Biochemist: Which surface of the target, 50S ribosomal protein L14e, does this nanobody cover?

Structural biologist: A hydrophobic patch of strands and loops, flanked by an arginine-bearing loop and the lysine-rich C-terminal end. Every structure and binding effect here is computed, not measured.

Biochemist: The target reads: MILEKGRVCIVRRGRDFGKVCLILEAPKQKDFEIFVEGPKLKKCKKNVSHLWPLDLVVGSVKDIDKKVKI

The starting nanobody, numbered sequentially along its chain, reads: QVQLVEYGGGSVQAGGYLRLSCVASGSISSLDYDGWYRQAPGKERELVASIFNERIIIYADSVKGRFTISRDNAKNTVYLQMNSLKPEDTAVYYCAAASMRGDPKTYWGQGTQVTVSS

The predicted pose of the binder on its target:
Amino acid sequence: MILEKGRVCIVRRGRDFGKVCLILEAPKQKDFEIFVEGPKLKKCKKNVSHLWPLDLVVGSVKDIDKKVKI
Amino acid sequence: QVQLVEYGGGSVQAGGYLRLSCVASGSISSLDYDGWYRQAPGKERELVASIFNERIIIYADSVKGRFTISRDNAKNTVYLQMNSLKPEDTAVYYCAAASMRGDPKTYWGQGTQVTVSS
Repeated sequence: MILEKGRVCIVRRGRDFGKVCLILEAPKQKDFEIFVEGPKLKKCKKNVSHLWPLDLVVGSVKDIDKKVKI
Repeated sequence: QVQLVEYGGGSVQAGGYLRLSCVASGSISSLDYDGWYRQAPGKERELVASIFNERIIIYADSVKGRFTISRDNAKNTVYLQMNSLKPEDTAVYYCAAASMRGDPKTYWGQGTQVTVSS
């Protein structure tokens, strides 16, 4: 699954485990961390390996609530 | 070491309903993600519905309001209730399971055919 702007993910590590987020900008070459944000997750950087990408791409954090039942 | 088997596929007329089930067996104690995917001929496999940790549920836009995913932990079974079926829902339906904390491997069933005729 492609890591791209708007890709919905679940955080799979750390204190934010289980939180839903989206990728804010496509990772550049060799980036191991990317900015994410979610309905219950302030904008922050996460290691890409700590994200579980879902088969869903949205335009904004607001769209997560429309498409994801939390 | 994990086996998933889908049941409940078949043929129905448009407007009908089906209930799919997916039974998991083997080394399943750490599994906390379940998904239903489908693949029509000539198309890529797409997410239909998923449920994480019994509470985070995602539906594809094309099925929202018509399909319901649920899980019975006692039976290690995940269900997909499909209502108001359309010919566009015709596909092979696959269940998937994974552990968010453990091995990143996704396990797949062999699939069950769903055919919706107009």

Tell me whether the nanobody edit Glu54→Gly affects binding.

Structural biologist: It doesn't appear to in the predictions. Neither side chain makes steady contact from this CDR2 position, though binder Met100 loses touch with target Ile10. The starting design remains the parent, our best so far.

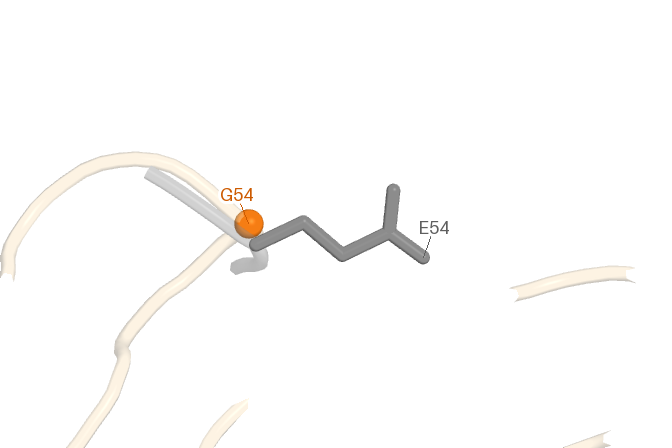
Glu54→Gly, with no target residue near enough to draw; close-ups show old side chains gray, new ones orange and target residues blue. Only one of the repeated predictions is pictured each time, with dashes for its possible hydrogen bonds; the text follows the consensus of the predictions, so the two can differ.

Biochemist: Should Arg101→Asn be considered a gain-of-binding variant?

Structural biologist: No, it loses predicted binding. In CDR3, Arg101 lies against target Phe17 and hydrogen-bonds through its backbone to target Arg13. The variant cannot be placed reliably; asparagine may be too short to cover the ring.

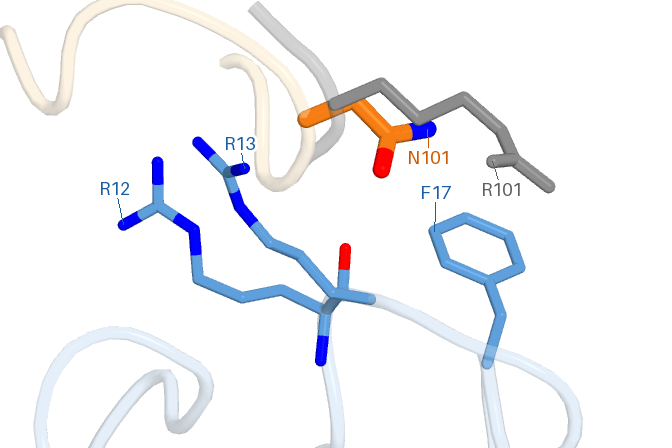
Arg101→Asn with target Arg12, Arg13 and Phe17.

Biochemist: Give a verdict on Asn53→Leu: tighter, looser, or same?

Structural biologist: Tighter, as modelled. Asparagine had no lasting contact from CDR2, whereas leucine meets target Phe17, plausibly burying nonpolar surface. Binder Arg55 gains a hydrogen bond to the backbone of target Gly18, while binder Tyr33 leaves target Leu54. This becomes the parent.

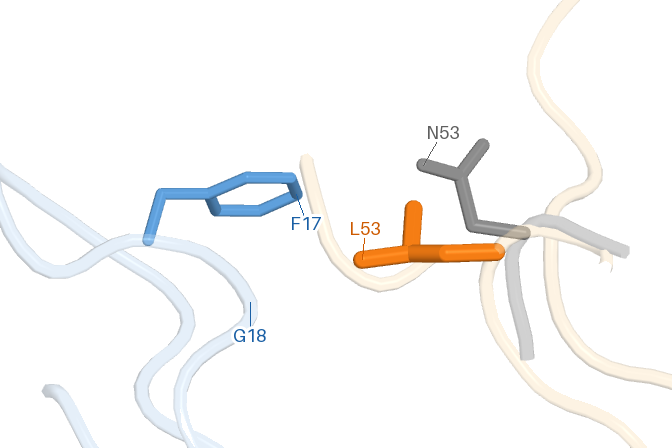
Asn53→Leu with target Phe17 and Gly18.

Biochemist: Consider Gly102→Met. Does it raise, lower, or preserve binding?

Structural biologist: It is predicted to lower it. The backbone of this CDR3 glycine hydrogen-bonds to target Arg12, and with methionine the binding mode is uncertain. The loop may need glycine's conformational freedom.

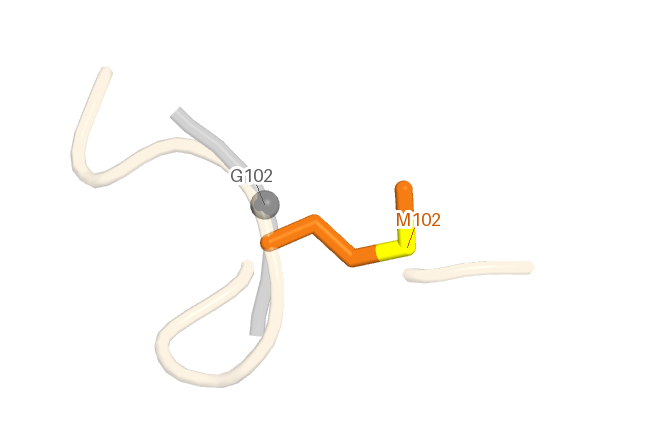
Gly102→Met, with no target residue near enough to draw.

Biochemist: Tell me whether Ile57→Phe affects binding.

Structural biologist: Computed binding hardly changes, so the parent stays. This CDR2 position keeps its backbone-to-backbone hydrogen bond with target Lys69 but stops packing against it. Binder Phe52 gains target Trp52 and Leu54 while binder Ile58 loses target Val68, changes that may cancel.

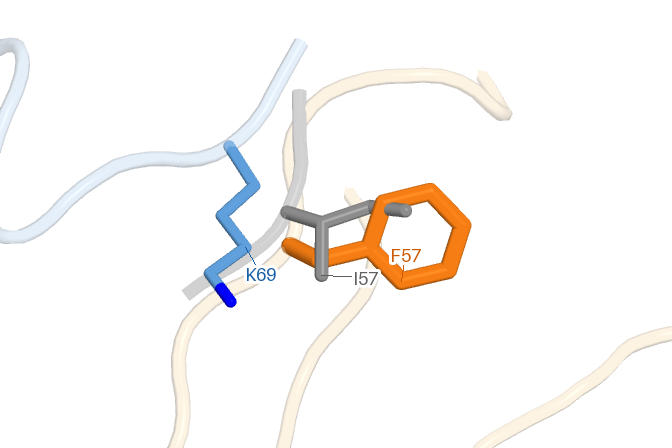
Ile57→Phe with target Lys69.

Biochemist: Is Pro104→Thr a gain-of-binding variant?

Structural biologist: No, predicted binding is neutral. The CDR3 proline only grazes target Arg12 and Trp52. Threonine settles against that tryptophan and binder Ile58 reaches target Leu56, but these additions bring no clear benefit, and the edit is left behind.

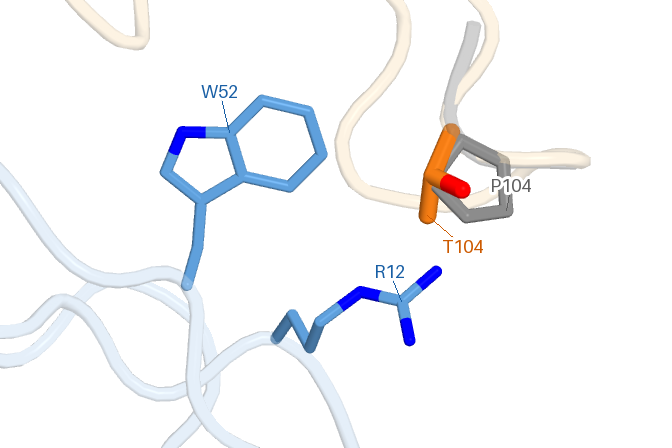
Pro104→Thr with target Arg12 and Trp52.

Biochemist: Your verdict on Asp32→Glu + Ile58→Pro?

Structural biologist: Far looser by prediction, with no dependable placement. Asp32 in CDR1 only brushed target Phe17, while Ile58 in CDR2 rested on target Leu54 and Val68. Proline could disrupt that packing and the neighbouring backbone pairing, but this step cannot separate the edits.

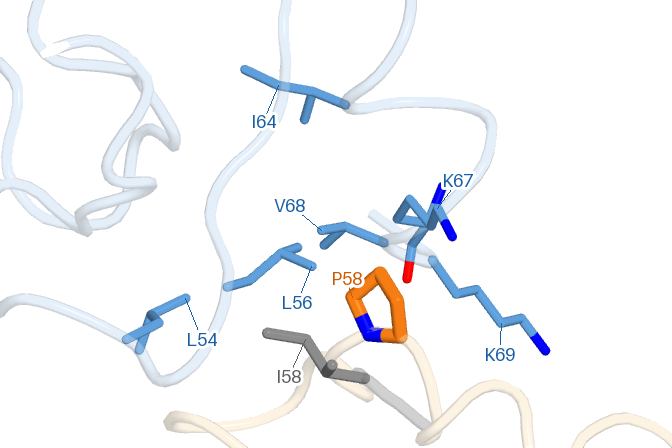
Ile58→Pro, laid onto the parent's pose, with target Leu54, Leu56, Ile64, Lys67, Val68 and Lys69.

Biochemist: Consider Arg55→Gln. What happens to binding?

Structural biologist: It is expected to fall. Arg55 in CDR2 hydrogen-bonds to the backbone of target Gly18, and the variant finds no convincing position. Glutamine can donate hydrogen bonds too, but may lack the reach.

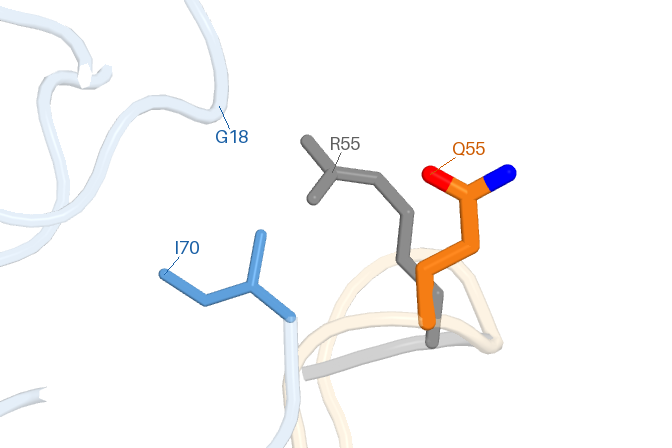
Arg55→Gln with target Gly18 and Ile70.

Biochemist: Tell me whether Ile57→Asp + Arg101→Phe affects binding.

Structural biologist: It seems to: predicted binding weakens greatly. In the parent, Ile57 holds target Lys69, and Arg101 holds target Arg13 and Phe17. The variant's geometry is unresolved, and either edit, or both, could be responsible.

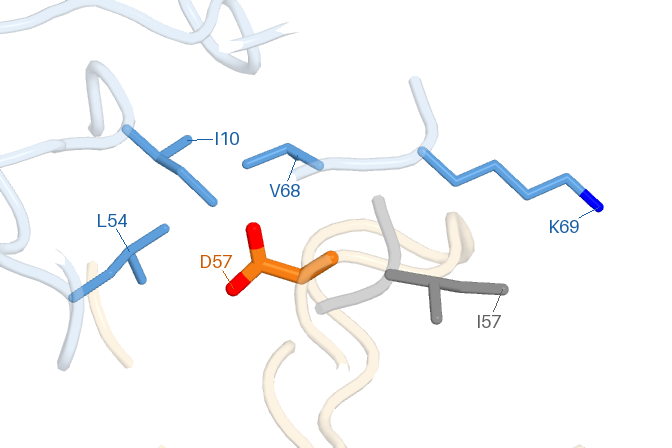
Ile57→Asp, laid onto the parent's pose, with target Ile10, Leu54, Val68 and Lys69.

Biochemist: Should Phe52→Val count as a gain-of-binding variant?

Structural biologist: Yes, it gains modelled binding. Both side chains touch target Ile10 from CDR2, but with valine, binder Tyr33 reaches target Trp52 and binder Ile58 reaches target Leu56. Perhaps the smaller residue lets its neighbours seat better. It becomes the parent.

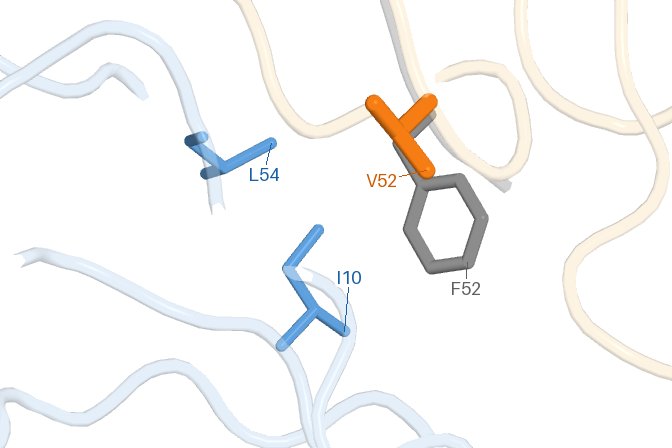
Phe52→Val with target Ile10 and Leu54.

Biochemist: Tighter, looser, or same for Arg101→Tyr?

Structural biologist: Looser in the prediction. Tyrosine keeps the contact with target Phe17 and the backbone hydrogen bond to target Arg13, and adds one to target Arg12, so contacts don't explain the loss. Since asparagine also fell short, arginine's combination of length and flexibility may matter.

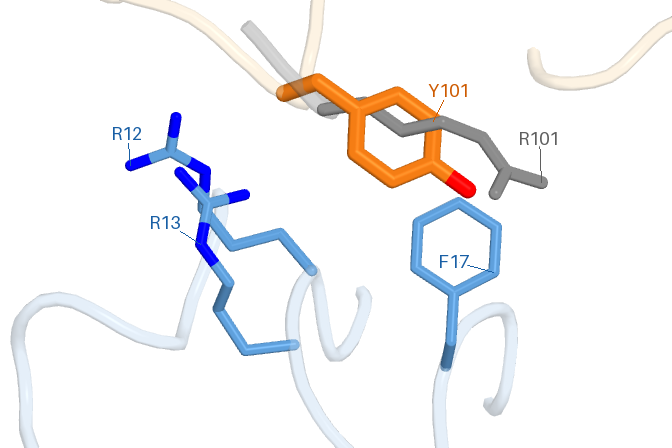
Arg101→Tyr with target Arg12, Arg13 and Phe17.

Biochemist: Consider Ile57→Asp alone. Does it raise, lower, or preserve binding?

Structural biologist: It lowers computed binding sharply. Backbone pairing and packing with target Lys69 survive, but the rest of CDR2 suffers: binder Arg55, Ile56 and Ile58 lose target Gly18, Ile10 and Leu56, respectively. New contacts with target Leu54, Asp55 and Lys67 don't compensate. Since phenylalanine was tolerated, I infer that this position prefers a nonpolar side chain, even beside a lysine.

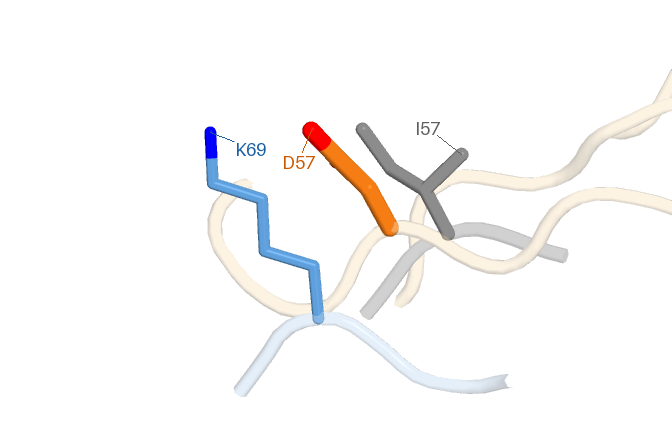
Ile57→Asp with target Lys69.

Biochemist: Tell me whether Met100→Ile affects binding.

Structural biologist: It seems to: predicted binding improves, giving a new parent. In CDR3, isoleucine retains packing with target Ile10, Arg12 and Trp52 and the backbone hydrogen bond to Arg12. It gives up target Phe17 and the bond to target Arg13, and binder Tyr33 leaves target Trp52. Those losses can't explain a gain; possibly the branched, less flexible side chain steadies the loop.

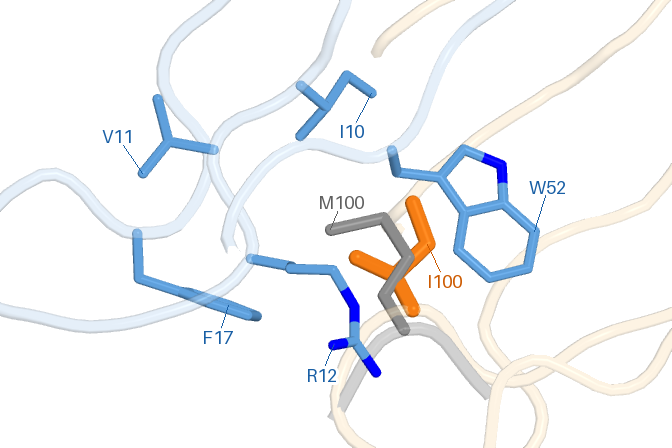
Met100→Ile with target Ile10, Val11, Arg12, Phe17 and Trp52.

Biochemist: Is Leu53→Ile a gain-of-binding variant?

Structural biologist: No, it loses predicted binding. Both isomers touch target Phe17, but binder Ile58 loses target Leu56, and binder Ile100 trades packing on target Arg12 for Phe17. Branching nearer the backbone may fit less well here.

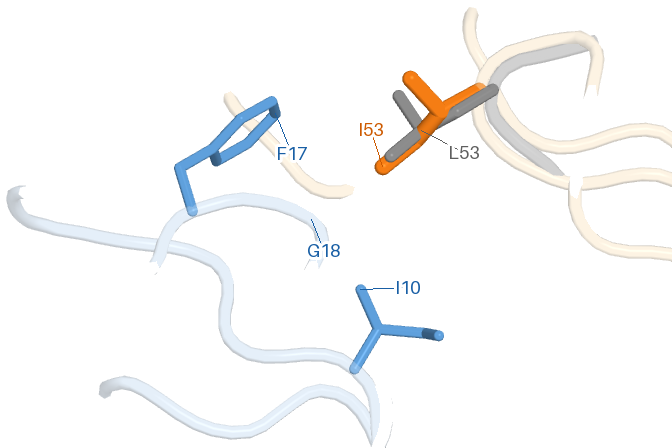
Leu53→Ile with target Ile10, Phe17 and Gly18.

Biochemist: Give a verdict on Ile100→Ser.

Structural biologist: Much looser, as computed. Isoleucine nestles among target Ile10, Arg12 and Trp52, whereas the serine variant has no trustworthy placement. A small polar side chain probably leaves bare a patch that methionine and isoleucine both cover.

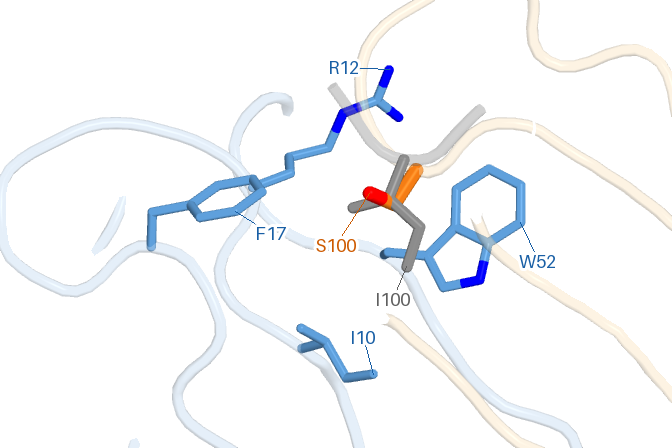
Ile100→Ser with target Ile10, Arg12, Phe17 and Trp52.

Biochemist: Consider Pro104→Ala. Does binding rise, fall, or hold?

Structural biologist: It is predicted to hold, and the parent stands. Alanine, like proline, only skims target Arg12 and Trp52. Binder Ile100 shifts its packing from target Arg12 to Phe17, and the backbone of binder Gly102 gains a hydrogen bond to target Arg13. Position 104 looks permissive.

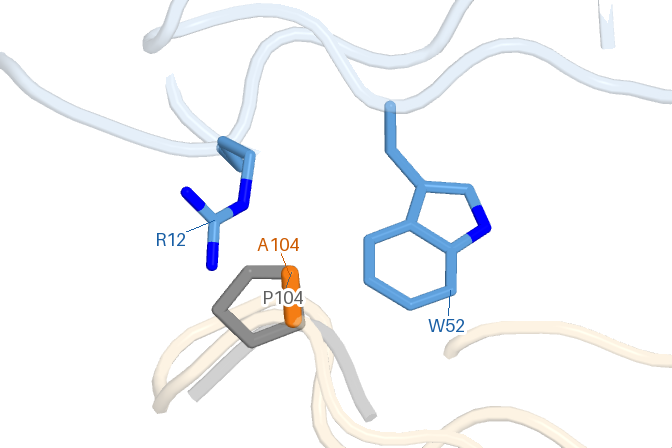
Pro104→Ala with target Arg12 and Trp52.

Biochemist: Tell me whether Ile58→Leu + Pro104→Thr affects binding.

Structural biologist: It seems to: modelled binding improves, and both edits are kept. Leu58 retains target Leu56 but releases target Leu54 and Val68. Thr104 and binder Tyr33 now rest on target Trp52, binder Ile100 again swaps packing on target Arg12 for Phe17, and binder Tyr37 loses a hydrogen bond to target Asp55. Threonine was neutral on an earlier parent, but leucine is never tried alone, so neither can take the credit.

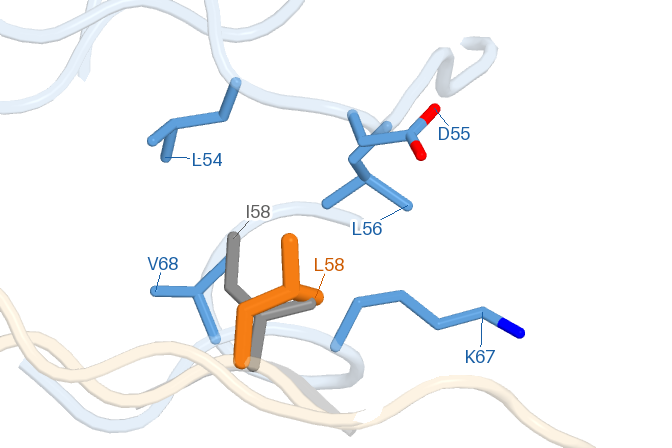
Ile58→Leu with target Leu54, Asp55, Leu56, Lys67 and Val68.

Biochemist: Which design is best overall?

Structural biologist: That last one, carrying Phe52→Val + Asn53→Leu + Ile58→Leu + Met100→Ile + Pro104→Thr. Its interface is confidently modelled, and its predicted binding is far better than the starting design's.

Its sequence is: QVQLVEYGGGSVQAGGYLRLSCVASGSISSLDYDGWYRQAPGKERELVASIVLERIILYADSVKGRFTISRDNAKNTVYLQMNSLKPEDTAVYYCAAASIRGDTKTYWGQGTQVTVSS

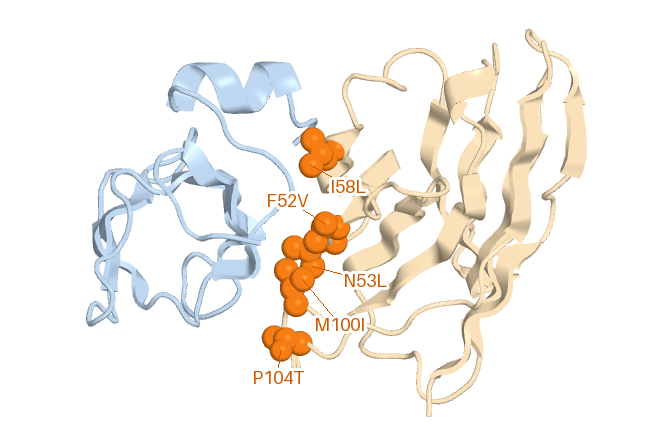
The final complex, with the target pale blue, the binder pale orange and side chains that differ from the start as orange spheres.

Biochemist: So what does this target want from a binder?

Structural biologist: The predictions favor well-fitted aliphatic side chains on its hydrophobic patch: binder Val52 on target Ile10, Leu53 on Phe17, and Ile100 on Phe17 and Trp52. Binder Ile56 covers target Ile10 and Val20, and Leu58 meets target Leu56, while position 104 accepts several small residues.

Around that patch they favor keeping the hydrogen bonds: binder Arg55 to target Gly18, a nonpolar residue 57 paired with the backbone of target Lys69, and the backbone of binder Ile100, Arg101 and Gly102 to target Arg12 and Arg13. The framework adds a salt bridge from Asp61 to target Lys67, though no step tests it.

They disfavor aspartate at binder position 57, serine at 100, isoleucine at 53, the replacements tried for Arg55, Arg101 and Gly102, and possibly proline at 58. Fit appears to count for more than bulk or added contacts.